User: The target is a nuclear transport factor 2 family protein from Rhodobacterales.

Target sequence: MLAADILQKFVDEMGEAVMRERFDDYRAGVRLPLDILTSVASLTVSTVEDLRGGFDDFTEMLRNRSVTDMIRVVMDAGFESPDCVVGIYETNLLSGDQHVVPPFYSKMWLCRSGDAWQATKIHNTTQDHRWPMLLSRVNPVQWPPKELIQ

Starting minibinder: RNVPLPKSDEELRELFQELFEDALEVAVEEGYMEEGDRPDVTISVDGNIVTISVGGASVTFRLNSNEELAKVPREEHVYFLFFQVKRVLRAA

Folding the sequences together gives this model.
């Protein structure tokens, strides 16, 4: 299976978990500790309670913005090792057929856990210098950040 | 409006003290706590590592640089800290 297919399936399932507000499905896709990096800072999520807090805040923000669809498109992915996939994907948050923010890009590390894959690190590389886990108040960049063009 | 560029660990600690007070105000306004129930807060800075301790719970994050911090609007810093306050308050 190609690394891109693995990452695409993963982000689709996690997006569905978020849109359905299914924390148990979301949690299953995360290996704690989870590192979240942005241009301003990094944060390590070490407990299920902290993960739920971030999940609840994110789903509330999506609801408040009337997001009806979260569509992610893998741009590139590869194996860093047999048990580690790293890739870059685009996220589209739509209310009906309109973006509520410009598309934004993330880099994600997945590690194999038996027959499943779990996220261990995510780097949101928007040029808006956003803090980890903030989405709602700062417009992401309208084009891919330079660091993703490699 | 952006924040001033901190030039020392003490200036950075003072900045986060101010930002955290604003985040507590948001928490009161949003109904997560009463004005009279403001917790004791300890903020420590060790280079680029910031720890905020509230009532026996804490959050720690690593800043990339003070320059990157200064490029972001103050309001975004306040809302990040507000989310951390919410998580700390829920844990208590």

What is the site like?

Advisor: Every structure and outcome here is a model's prediction, with no laboratory measurement behind it. The target offers a strand edge around Ser42, a helix carrying Asp57 and a loop displaying Trp131. The binder pairs its third strand with that edge, surrounds the tryptophan with mostly nonpolar side chains and sets its third helix against the target's helix.

User: The first step mutates the binder with R62D/K71R/E75A/H77M. What happens?

Advisor: Arg62 shares a backbone hydrogen bond with target Ser42, and His77 hydrogen-bonds to target Trp131; Lys71 and Glu75 lack steady contacts. The variant is far inferior by the score, with no reliable placement. Methionine cannot reproduce histidine's hydrogen bonding, which may contribute.

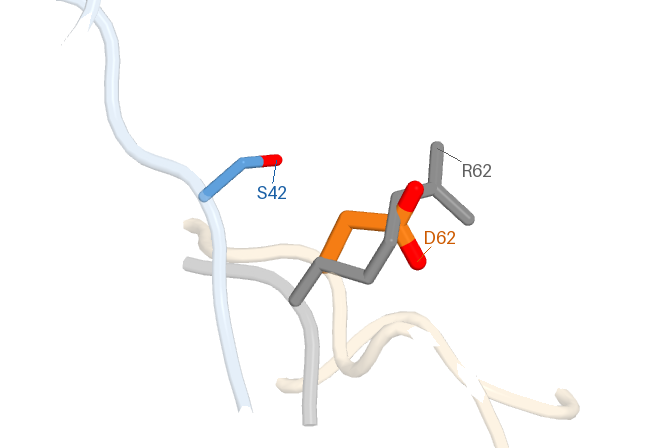
R62D beside target Ser42, with the old side chain gray, the new one orange and target residues blue. Throughout, dashed lines are the polar contacts of just the one model drawn; some don't hold up in repeat predictions, and the text doesn't count them.

User: What about V72P/E75R/F80Q/K86E?

Advisor: On the target, Val72 meets Val40, Phe80 meets Trp131 and Lys86 forms a salt bridge with Asp57; Glu75 is free. Binding is predicted to weaken sharply, and the pose becomes uncertain. Glu86 would put like charges together, while Gln80 removes an aromatic surface.

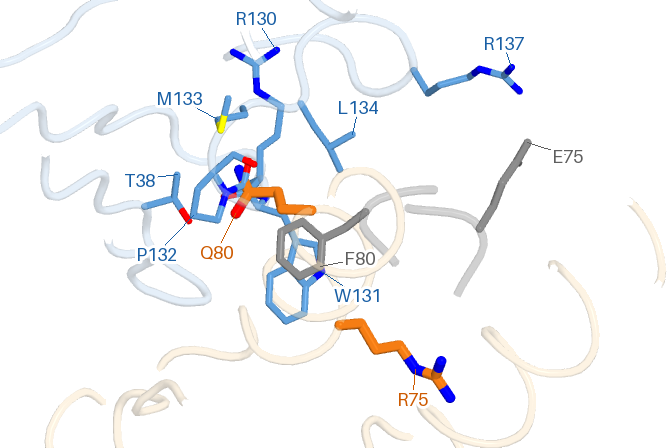
F80Q and E75R, overlaid on the earlier pose, near target Arg130, Trp131 and Leu134.

User: And T60V/E76Q/Y79F/F80H?

Advisor: Thr60 grazes the target's Leu43, Glu76 meets its Leu134 and Val138, Tyr79 its Arg137, and Phe80 its Trp131. The set is computed to be highly unfavorable. No dependable pose emerges, though the more polar His80 may suit its greasy surroundings poorly.

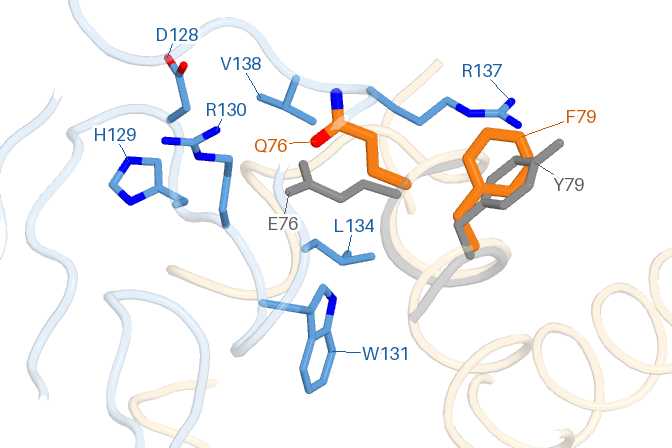
E76Q and Y79F, overlaid on the earlier pose, near target Leu134, Arg137 and Val138.

User: How does E76L/F83A/R87L/R90Y fare?

Advisor: Glu76 lies against the target's loop. Along the target's helix, Phe83 covers Asp57 and Met61, Arg87 brushes Asp50, Gly53 and Asp57, and Arg90 pairs with Asp57. These mutations are predicted to be severely damaging, leaving the binder's position unresolved. Removing two positive charges from opposite an acidic helix is a plausible cause, as is losing the phenyl ring.

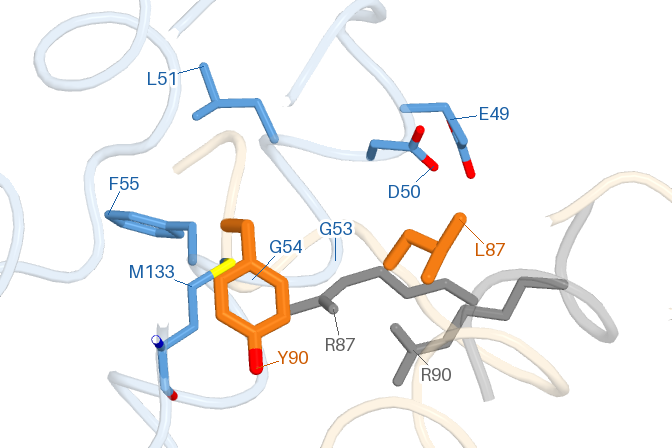
R90Y and R87L, overlaid on the earlier pose, near target Asp50, Gly53 and Gly54.

User: What does L63P/H77F do?

Advisor: Leu63 and His77 both touch target Trp131. The pair is far inferior by the score, and no trustworthy complex forms. Proline lacks a backbone NH and could distort the pairing strand, although H77F may share the blame.

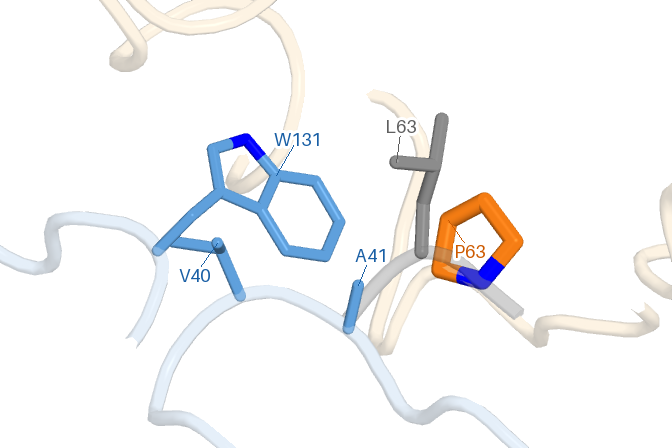
L63P near target Val40, Ala41 and Trp131.

User: Next is R62H/E76R/Y79H/F80M.

Advisor: Arg62 pairs with the target's strand, while Glu76, Tyr79 and Phe80 line its loop. The prediction is much weaker binding, without a settled pose. Arg76 might be repelled by the target's nearby Arg137, but that is conjecture.

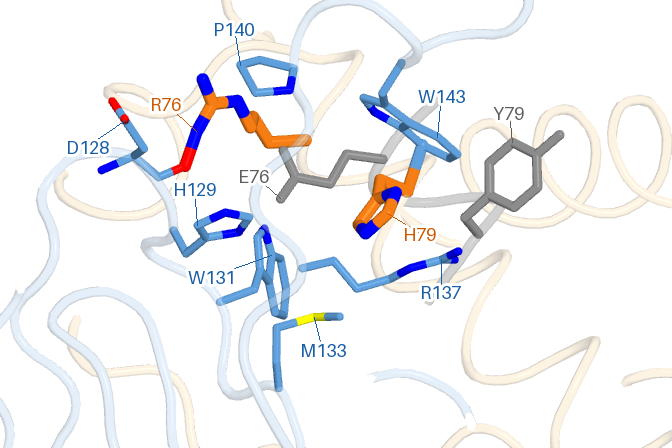
E76R and Y79H near target Trp131, Met133 and Arg137.

User: What about H77L/F80Y?

Advisor: Both original rings rest against target Trp131. The change is computed to be unfavorable, and the docking is doubtful. Leucine forfeits a hydrogen bond, and tyrosine adds a hydroxyl that may be awkward to bury.

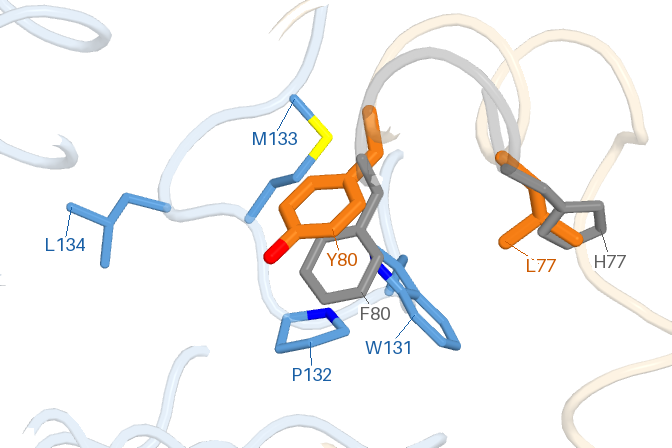
F80Y and H77L near target Trp131, Pro132, Met133 and Leu134.

User: And R62S/N64L?

Advisor: Arg62 pairs with target Ser42, and Asn64 hydrogen-bonds to the target's backbone at Thr38, Ser39 and Val40. This step is predicted to weaken binding and gives no clear placement. Leucine is about asparagine's size but lacks the amide, so it probably cannot anchor that loop.

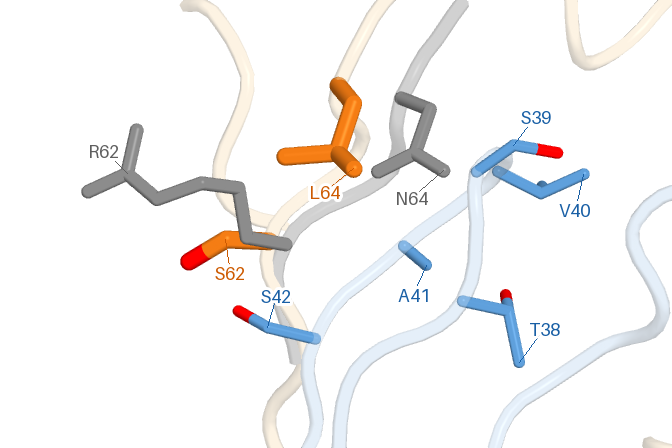
N64L and R62S along target Thr38 through Ser42.

User: How about F61L/L69W/H77W/Y79E?

Advisor: Phe61, Leu69 and His77 surround target Trp131, and Tyr79 leans on target Arg137. By the score, the variant is inferior. Its pose is uncertain; two added tryptophans may overcrowd the cluster.

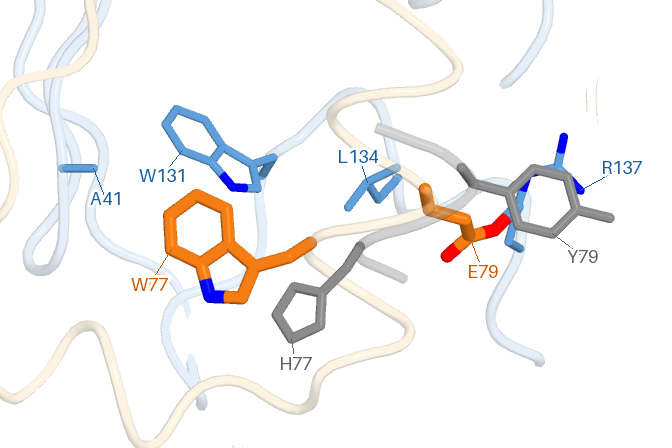
Y79E and H77W near target Trp131, Leu134 and Arg137.

User: What comes of L69G/R87I?

Advisor: Leu69 touches target Trp131, and Arg87 skims the acidic helix. Together the mutations are predicted to be very damaging, with no credible pose. Glycine may loosen the binder's second helix, while isoleucine gives up a complementary charge.

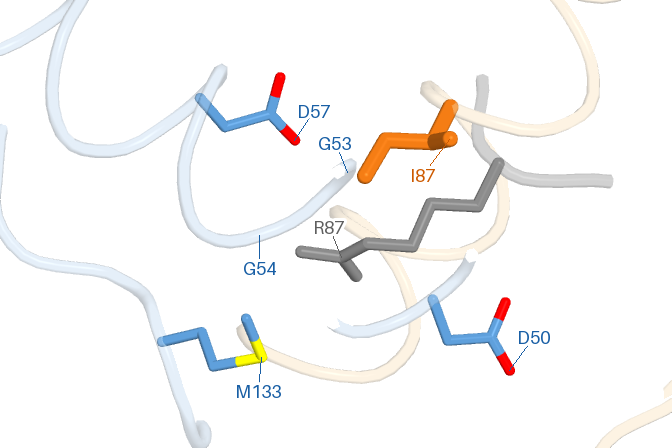
R87I, overlaid on the earlier pose, near target Asp50, Gly53 and Asp57.

User: And V59G/K71E?

Advisor: Val59 only grazes target Leu43, and Lys71 has no steady partner. The pair is computed to be unfavorable, so the starting sequence remains the working design. The binder is not placed reliably, and the old contacts explain little; glycine may destabilize its strand.

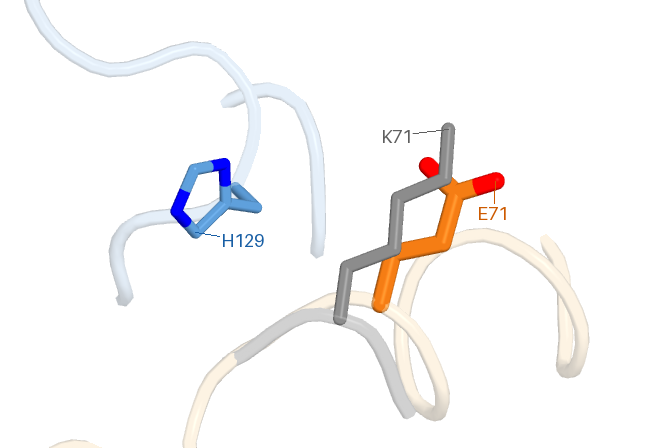
K71E near target His129.

User: What does L63V/Y79L do?

Advisor: Leu63 contacts target Trp131, and Tyr79 contacts target Arg137. This step is predicted to be advantageous and becomes the working design. Val63 lightly touches the target's Val40 and Ala41, while Leu79 nestles against its Leu134 and Trp143. Asn64 trades its hydrogen bond to target Ser39 for bonds to Ala41 and Ser42, and binder Glu68 picks up Ser39. Leucine may fit that nonpolar patch better than tyrosine, though neither mutation is tested alone.

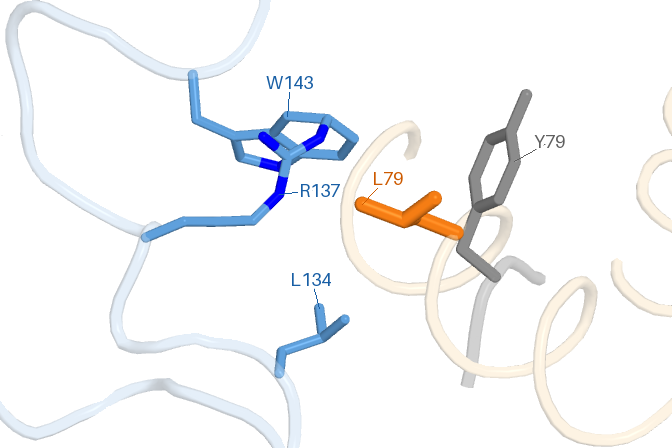
Y79L near target Leu134, Arg137 and Trp143.

User: On that background, what about R62E/K86R?

Advisor: Arg62 still pairs with target Ser42, and Lys86 now bridges target Asp57 and Glu60. The result is inferior to the working design by the score. Both new residues keep those interactions, so their own contacts don't explain the drop. Elsewhere, binder Val78 gains target Trp143, but Glu68 and Val72 lose target Ser39 and Val40, respectively.

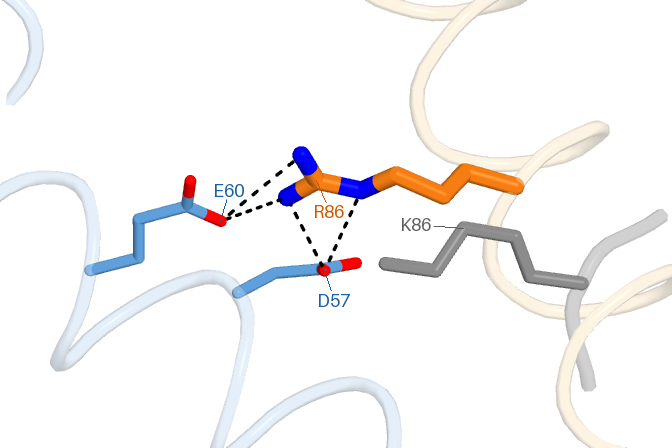
K86R near target Asp57 and Glu60.

User: And F61I/R62L?

Advisor: Phe61 sits against the target's Leu43 and Trp131, and Arg62 pairs with its Ser42. Binding is predicted to weaken greatly. Leu62 keeps the backbone bond, but Ile61 only brushes the target's Ala41, Ser42 and Trp131. Although Val72 gains target Arg130, Leu69 loses Trp131 and Glu68 loses its hydrogen bonds to target Ser39 and His129. Isoleucine probably fills the space less well than a ring.

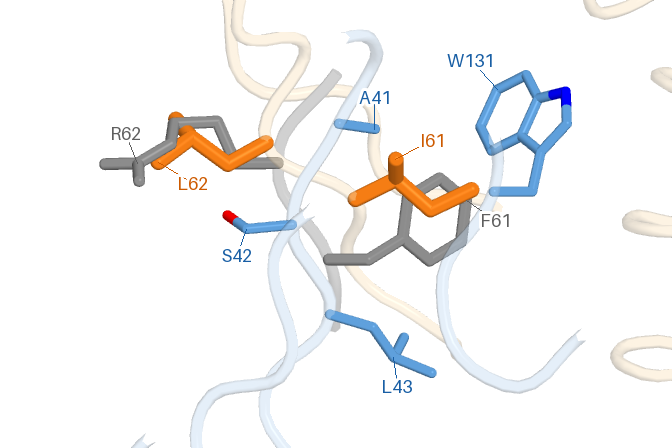
R62L and F61I near target Ala41, Ser42, Leu43 and Trp131.

User: What happens with G36S/V50A/V63L/A91L?

Advisor: The binder's Gly36, Val50 and Ala91 have no steady contacts, and Val63 skims target Val40 and Ala41. The combination is computed to be highly favorable and becomes the working design. Leu91 reaches target Glu49, the restored Leu63 keeps the same light contacts, and Ser36 and Ala50 stay off the interface. The pose shifts: binder Phe16 and Phe61 leave target Trp131 for Val40 and Ala41, respectively, and Asn64 swaps target Ala41 for Ser39. The gain may come from this reseating, which cannot be assigned to one mutation.

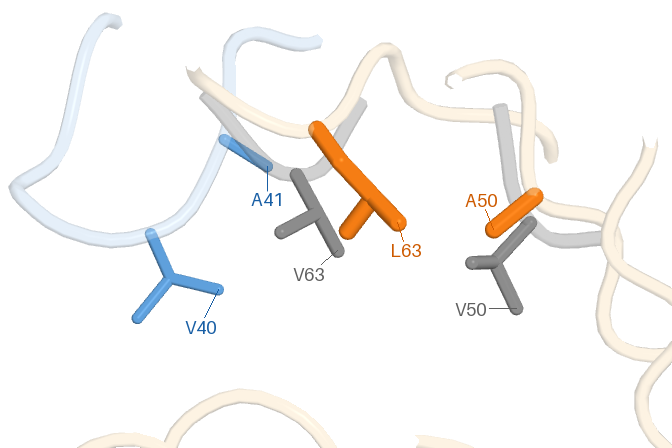
V63L and V50A, with target Val40 and Ala41.

User: Which design is best overall?

Advisor: That one, which differs from the start by G36S/V50A/Y79L/A91L. It is far superior by the score, and its interface is predicted with confidence.

Final sequence: RNVPLPKSDEELRELFQELFEDALEVAVEEGYMEESDRPDVTISVDGNIATISVGGASVTFRLNSNEELAKVPREEHVLFLFFQVKRVLRLA

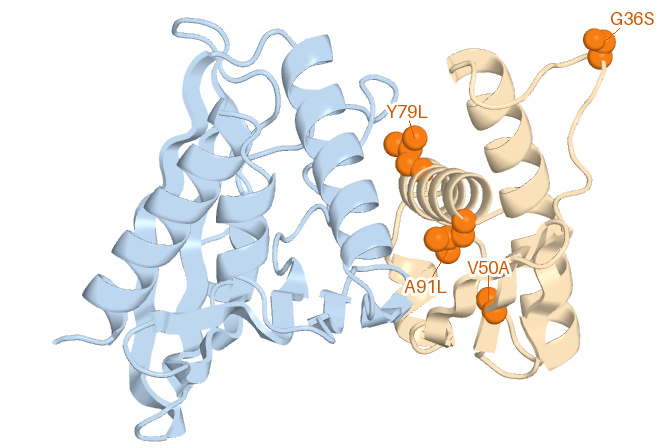
The final complex, with the target pale blue, the binder pale orange and side chains that differ from the start as orange spheres.

User: So what does this target want from a binder?

Advisor: The predictions favor a strand that pairs with the target's Ser42 through the backbone at position 62, with Asn64's amide securing the target's Thr38 and Ser39. They favor enclosing target Val40 with Phe16, Leu69, His77 and Phe80, while the rings of Phe61 and Phe80 cover target Ala41 and Leu43. Target Trp131, central at the start, is not among the final contacts.

Along the binder's third helix, they favor leucine at 79 against target Leu134 and Leu135, phenylalanine at 83 against target Met133 and Asp57, and leucine at 91 beside target Glu49. Positive side chains complete the face: Lys86 bridges target Asp57 and Glu60, Arg87 target Asp50, and Arg90 target Asp57.

They disfavor removing those charges, putting proline or glycine in the pairing strand, and replacing Phe61, Arg62, Asn64, His77 or Phe80. Every step combines mutations, so each single-position preference remains an inference.